Client: The target is the ribbon-helix-helix protein CopG domain-containing protein from Sphingomonadales.

Target sequence: MSARAQTVRLSPAQHRILAEFARQRGLSEYAMLARVVDQGLIALVQGTGSAIDTREIVTELAAVGTHVIDLEHMLDRTLFTACAAYCYARSAASGAGKSDEVLTQEIHAAYDRQRRLAQEHRS

Starting nanobody: QWQLVESGGGLVQAGGSLRLSCTASGFTGILELMGWYRQTAGNEREWVAFIHKFGLAGYADSVKGRFTISRDNAKNTVYLQMNSLKPEDTAVYYCAAHPHGSDPTSWGQGTPVTVSS

Predicted starting complex, target first:
């Protein structure tokens, strides 16, 4: 049996919520609506709506956790690169002709200082 | 307690190549800075090369273009590929590491390299 089309009018609040969930999942509003209908019918058959929401919430929290870890790594690499770029640029601009050994020590010190200050601000 | 273990030293003819390796045994995490120094009799240790955990490397002028440093962060291992070796490269090569920026340098036992003419 092929799919049947039905028309439903959403309140402005319903539409806003539907659109936000569709955006979060990379789905069209139509695809999100179909998913909501499917999950809602499952909940009606089972007599509960909270189990569906809990599973999706846990999945989204896990995805957010993964992104936070990735962002922390990218920021750490970016901080180091910024310290390196600054130290090498300053050496070139001043004409100091610092060796890689001296610049490495300066970069390392700058990077550690910035990391320590960030940790102190969190407490 | 953790330690640095070097390998790969030996005797080689001028113009030849050697690859040194150094592994941090027992260290948890990633060492921020790893590198190599070398020492001849009667002299202070001379810096040779370093590599940061994010990949920035630096070299002493005397070895640029001939030596290449690399690392495997998963194994906490640093490598020094030494090409076009000269008798002047004869020294004891020491692995060095800096776990964090404020920590003192940790040293390996040294691995001798002899380059014959």
């Amino acid at each position: 049996m092929s799919a049947r089309a039905q028309t439903v009018r959403l309140s402005p609040a319903q539409h806003r919520i539907l659109a936000e969930f569709a955006r979060q999942r990379g789905l069209s509003e139509y695809a999100m609506l179909a998913r909501v209908v499917d999950q809602g019918l499952i909940a009606l058959v089972q007599g509960t709506g909270s189990a569906i929401d809990t599973r999706e919430i846990v999945t989204e929290l896990a995805a957010v956790g993964t992104h936070v870890i990735d962002l922390e790594h990218m920021l750490d690499r970016t901080l180091f690169t910024a310290c390196a770029a600054y130290c090498y640029a300053r050496s070139a601009a001043s004409g100091a002709g610092k060796s890689d050994e001296v610049l490495t020590q300066e970069i390392h010190a700058a990077y550690d200082r910035q990391r320590r200050l960030a940790q102190e601000h969190r407490s | 307690q953790w330690q640095l273990v070097e390998s790969g030293g030996g005797l080689v003819q001028a113009g030849g190549s050697l690859r040194l390796s150094c592994t941090a045994s027992g260290f948890t995490g990633i060492l921020e800075l790893m590198g190599w120094y070398r020492q001849t009799a009667g002299n202070e240790r001379e810096w040779v090369a370093f590599i940061h955990k994010f990949g920035l490397a630096g070299y002493a002028d005397s070895v640029k273009g001939r030596f290449t440093i690399s690392r495997d962060n998963a194994k906490n291992t640093v490598y020094l590929q030494m090409n076009s070796l000269k008798p002047e490269d004869t020294a004891v090569y020491y692995c060095a590491a800096h776990p964090h920026g404020s920590d003192p340098t940790s040293w390996g036992q040294g691995t001798p390299v002899t380059v014959s003419s």

Consultant: Every structure here is predicted, and every binding outcome is computed from those structures rather than measured.

Client: Numbering each chain sequentially, what does H100P in the binder's CDR3 do?

Consultant: It is predicted to impair binding. The histidine only grazes target H108 and D112, yet the mutant cannot be placed reliably on the target. Proline may restrict the loop in a way that suits this design poorly.

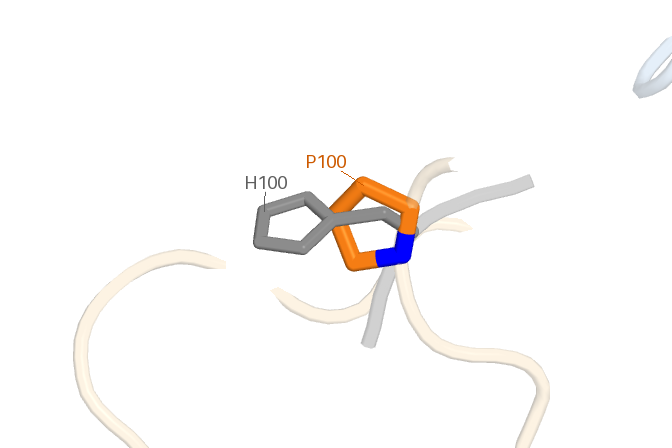
Binder replacement H100P, with the old side chain gray and the new one orange; target residues, blue in other close-ups, are too distant to be drawn. Only one of the repeated predictions is pictured each time, with dashes for its possible hydrogen bonds; some don't hold up in repeat predictions, and the text doesn't count them.

Client: What about F50Q, in CDR2?

Consultant: Predicted affinity is higher, making this the running best. Phenylalanine rests against target T104, whereas glutamine hardly reaches it. Binder L33 shifts from T104 to target H108, and binder E32 no longer lies near the similarly negative target D112. Relief of that repulsion may contribute.

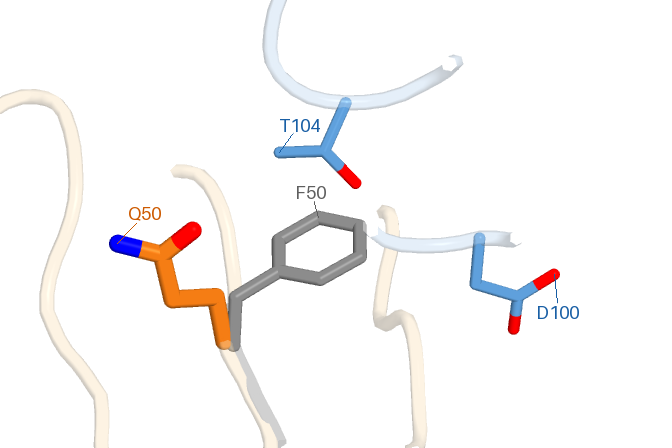
Binder replacement F50Q, with target D100 and T104.

Client: Keeping Q50, how does L33W in CDR1 fare?

Consultant: The modelled interaction is about the same, so leucine stays. The larger tryptophan trades contact with target H108 for target F80 and T104, apparently an even exchange.

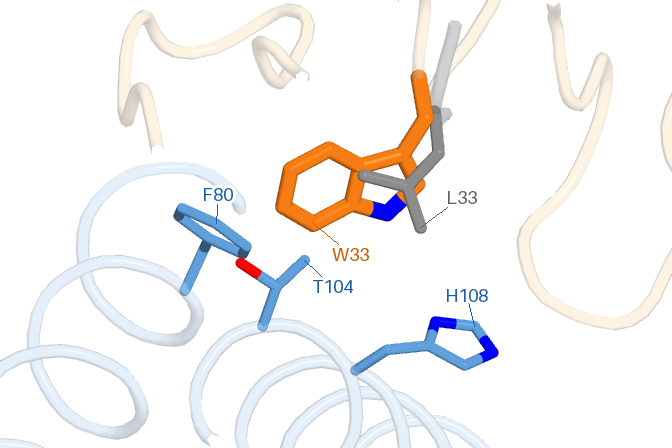
Binder replacement L33W, with target F80, T104 and H108.

Client: And H100P with Q50 present?

Consultant: Predicted affinity is lower. Proline sits more closely against target H108 than histidine does, but neighbouring binder G101 loses its backbone hydrogen bond to that residue, which may outweigh the added packing.

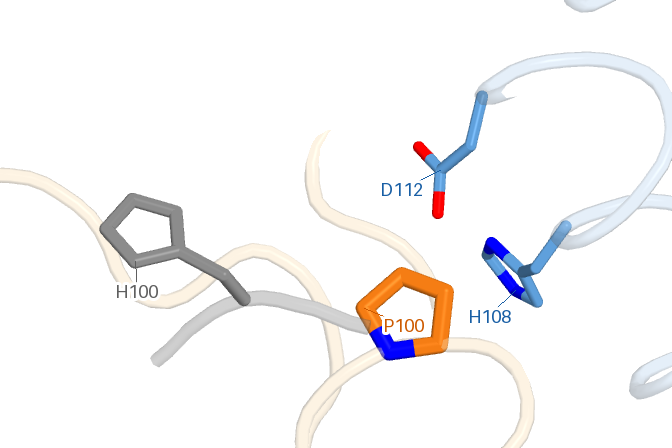
Binder replacement H100P, with target H108 and D112 and the old binder laid onto the new pose.

Client: What happens with H52N, in CDR2?

Consultant: The modelled interaction gets much weaker. Histidine lies against target F80, and the mutant has no dependable docking position. Asparagine is also polar, but lacks the ring that probably suits this aromatic neighbour.

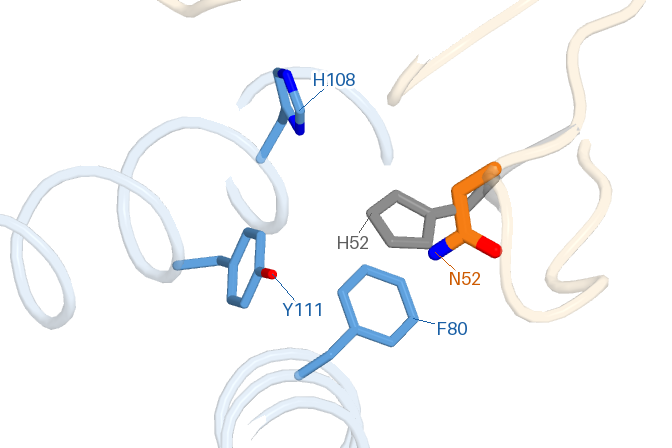
Binder replacement H52N laid onto the earlier design's pose, with target F80, H108 and Y111.

Client: And G58N, further along CDR2?

Consultant: Predicted affinity is far lower. Glycine just brushes target D100, and with asparagine no convincing complex emerges. There may be little room for a side chain here.

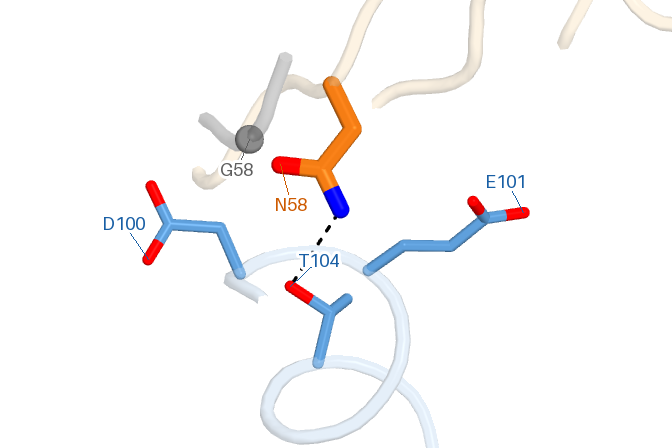
Binder replacement G58N, with target D100, E101 and T104.

Client: Suppose H52N is paired with Y59H, also in CDR2?

Consultant: The pair is predicted to impair binding severely. In the running best, H52 meets target F80 and Y59 makes a backbone hydrogen bond to target D100; the mutant's placement is uncertain. H52N is already very damaging alone, so the effect of Y59H is unclear.

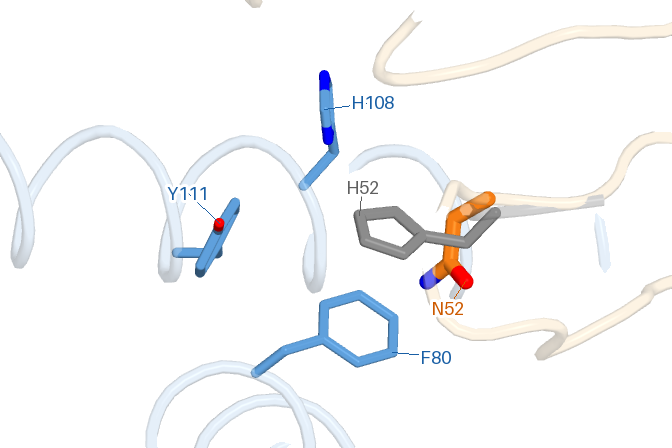
Binder replacement H52N in the double mutant, laid onto the earlier design's pose, with target F80, H108 and Y111.

Client: How about F54V in CDR2 with S102T in CDR3?

Consultant: Together they make the modelled interaction far weaker. F54 nestles against target D76, R77 and F80, while S102 only skims target D112, and the mutant cannot be positioned with confidence. Losing the broad ring is a plausible cause, but neither replacement is examined alone.

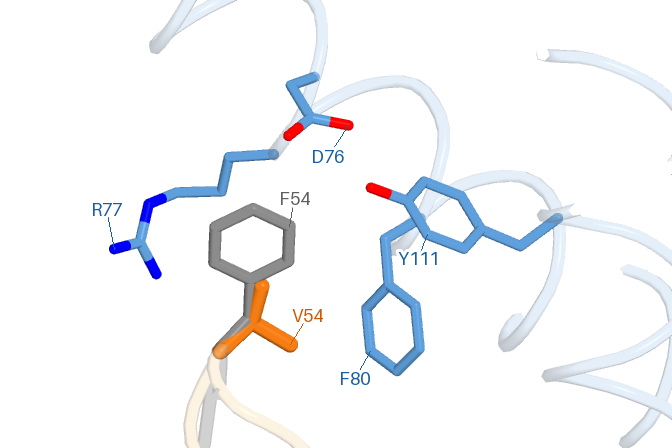
Binder replacement F54V laid onto the earlier design's pose, with target D76, R77, F80 and Y111.

Client: What does H100S do in CDR3?

Consultant: Predicted affinity is essentially unchanged, and the running best stands. Serine, like histidine, makes only glancing contact with target H108, although binder E32 is again near target D112. The binder's histidine ring seems to contribute little here.

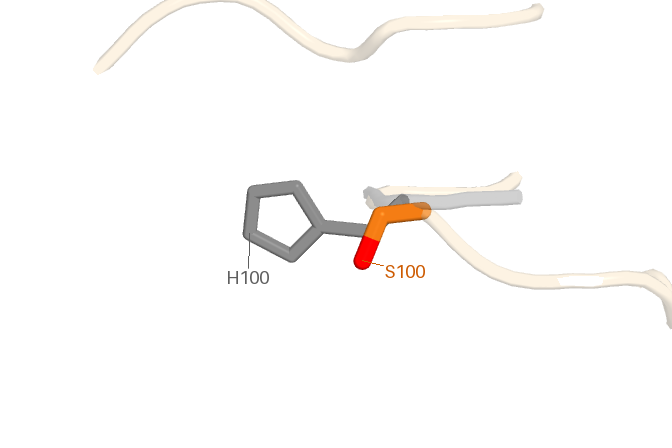
Binder replacement H100S, with the old binder laid onto the new pose and no target residue close enough to draw.

Client: And L33W in CDR1 together with F54Y in CDR2?

Consultant: The modelled interaction gets stronger, and both join Q50 in the running best. W33 again contacts target F80 and T104. Y54 preserves the ring's packing against target D76, R77 and F80, and adds a hydrogen bond to D76, whose carboxylate is a natural partner for a hydroxyl. Since L33W alone is neutral, tyrosine appears to supply the gain, though it may need W33 alongside it.

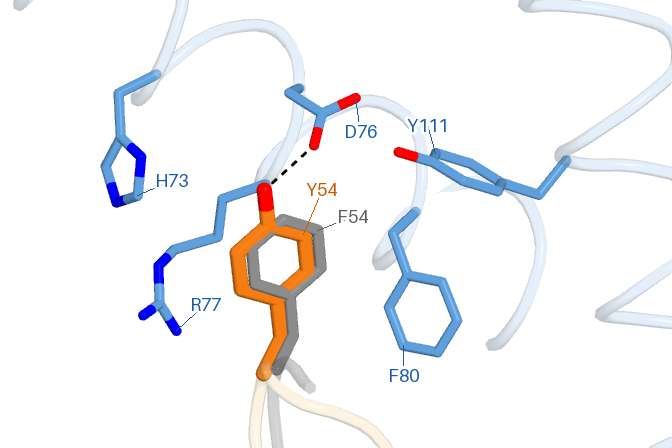
Binder replacement F54Y, with target H73, D76, R77, F80 and Y111.

Client: From there, what does Y54A do?

Consultant: Predicted affinity is much lower. Alanine's methyl group can reproduce neither the ring's packing nor the hydrogen bond to target D76, which probably explains why no reliable bound arrangement appears.

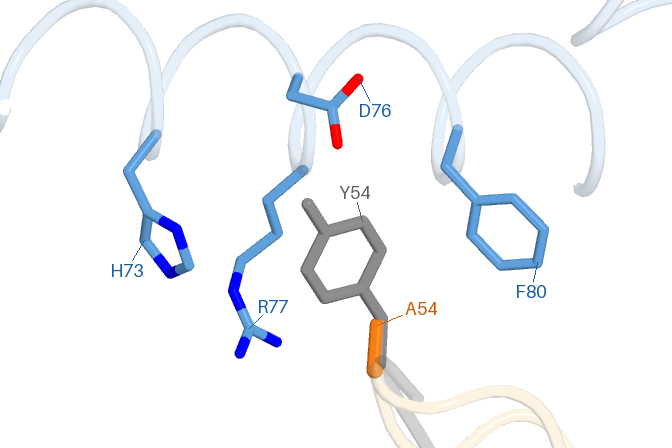
Binder replacement Y54A laid onto the earlier design's pose, with target H73, D76, R77 and F80.

Client: And Y54W?

Consultant: It is predicted to impair binding greatly. Tryptophan still lies against target D76, R77 and F80 and even reaches target Y111, but the hydrogen bond to D76 is gone. Phenylalanine is tolerated without that bond, so the larger ring's shape probably matters too.

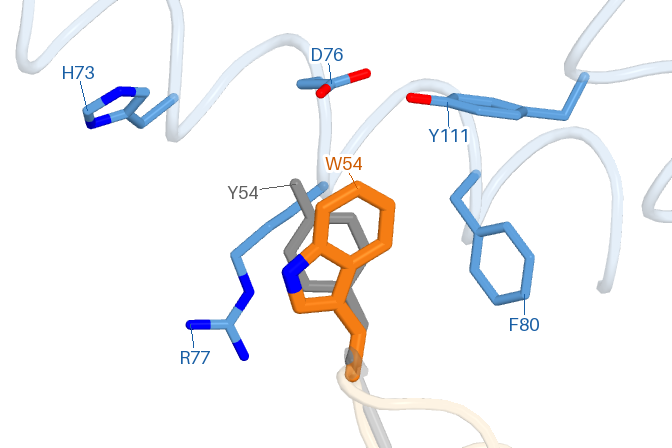
Binder replacement Y54W, with target H73, D76, R77, F80 and Y111.

Client: What about H100P in CDR3, on the binder carrying W33, Q50 and Y54?

Consultant: Here it is predicted to improve binding, and the mutant becomes the running best. H100 has no consistent target contact in this setting, whereas proline fits against target T104, Q105 and H108. Binder L56 also gains contact with target I107, and binder P99 with H108. The same replacement lowers predicted affinity in the earlier backgrounds, so W33 and Y54 may position the binder where a stiffer loop fits the target helix.

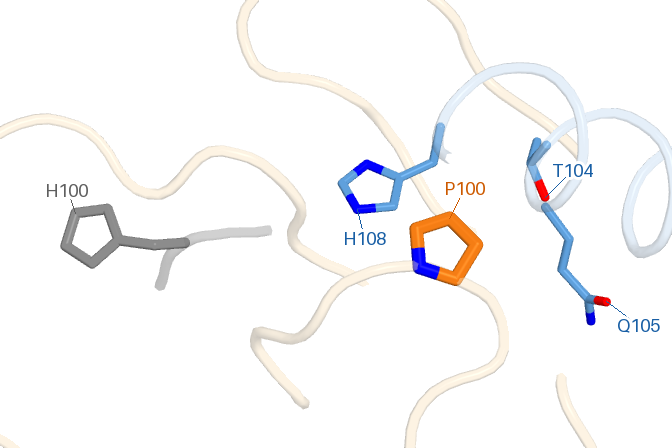
Binder replacement H100P, with target T104, Q105 and H108 and the old binder laid onto the new pose.

Client: With P100 kept, how does G58R in CDR2 fare?

Consultant: The modelled interaction gets far weaker. Arginine presses against target D100 and T104, which glycine only brushes, and hydrogen bonds to T104. However, binder W33 loses its packing with target F80 and H108, as does framework W47 with target D100. As with asparagine, added bulk may disturb how the surrounding surface sits.

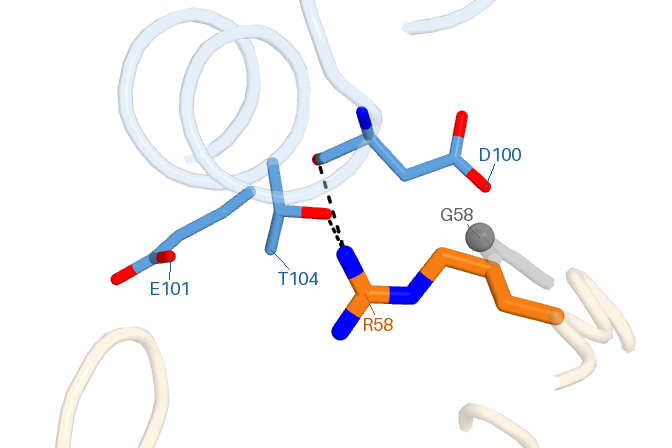
Binder replacement G58R, with target D100, E101 and T104.

Client: What about G101Y, in CDR3?

Consultant: Predicted affinity is sharply lower. A faint contact with target Q105 gives way to a faint one with target D112. Meanwhile, binder L56, P99 and P100 lose their packing with target I107, H108 and Q105, respectively. Glycine may permit a loop shape that tyrosine cannot.

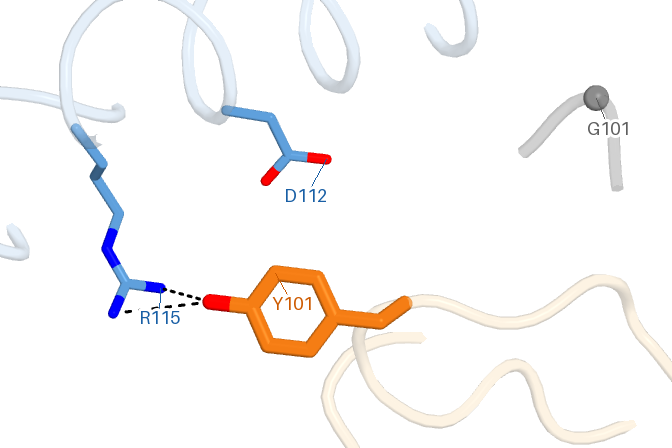
Binder replacement G101Y, with target D112 and R115 and the old binder laid onto the new pose.

Client: And Y59W, in CDR2?

Consultant: That weakens the modelled interaction. Both residues make the backbone hydrogen bond to target D100, so the contacts leave the decline unexplained.

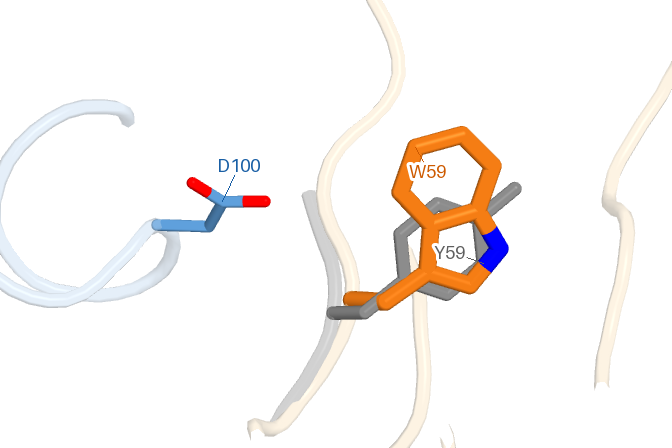
Binder replacement Y59W, with target D100.

Client: How does Y54W behave now that the binder has P100?

Consultant: Predicted affinity is again far lower. Packing with target D76, R77 and F80 survives, but the hydrogen bond to D76 does not. Binder W33 also loses its packing and hydrogen bond with target H108, and binder L56 leaves target I107, suggesting that the bulkier ring unsettles the wider interface.

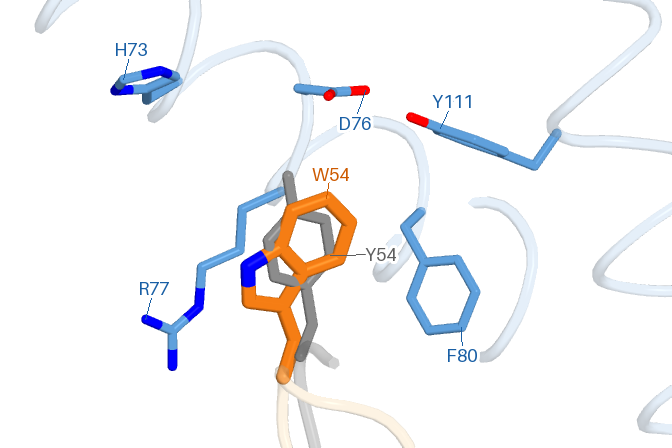
Binder replacement Y54W, with target H73, D76, R77, F80 and Y111.

Client: Which design ranks highest overall?

Consultant: The mutant carrying L33W, F50Q, F54Y and H100P. Its predicted affinity is far higher than the starting nanobody's, with moderate confidence in the modelled interface.

Its sequence: QWQLVESGGGLVQAGGSLRLSCTASGFTGILEWMGWYRQTAGNEREWVAQIHKYGLAGYADSVKGRFTISRDNAKNTVYLQMNSLKPEDTAVYYCAAHPPGSDPTSWGQGTPVTVSS

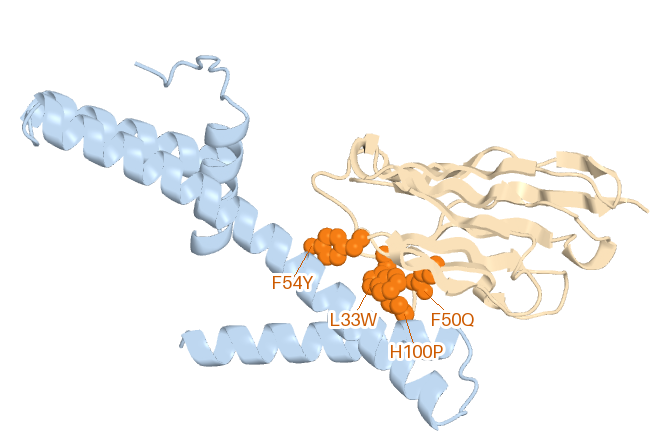
The whole final complex, with the target pale blue, the binder pale orange and side chains that differ from the start as orange spheres.

Client: So what does this target want from a binder?

Consultant: The predictions favor rings fitted against its helices. Around target D76, R77 and F80, that means binder Y54 for packing and a hydrogen bond, H52 against F80, and the nonpolar L56 spanning F80 and target I107. Binder W33 links F80 to target T104 and H108. With W33 and Y54 present, they favor proline at binder position 100, which joins P99 against H108. Around target D100, binder W47 supplies packing, Y59 a backbone hydrogen bond and K64 a salt bridge. At binder position 50, glutamine is preferred to phenylalanine despite making less contact.

On the binder, the predictions argue against shrinking or enlarging Y54, removing the ring at 52, putting tryptophan at 59, or adding bulk at G58 or G101. A larger side chain can gain contacts of its own and still weaken the modelled interaction.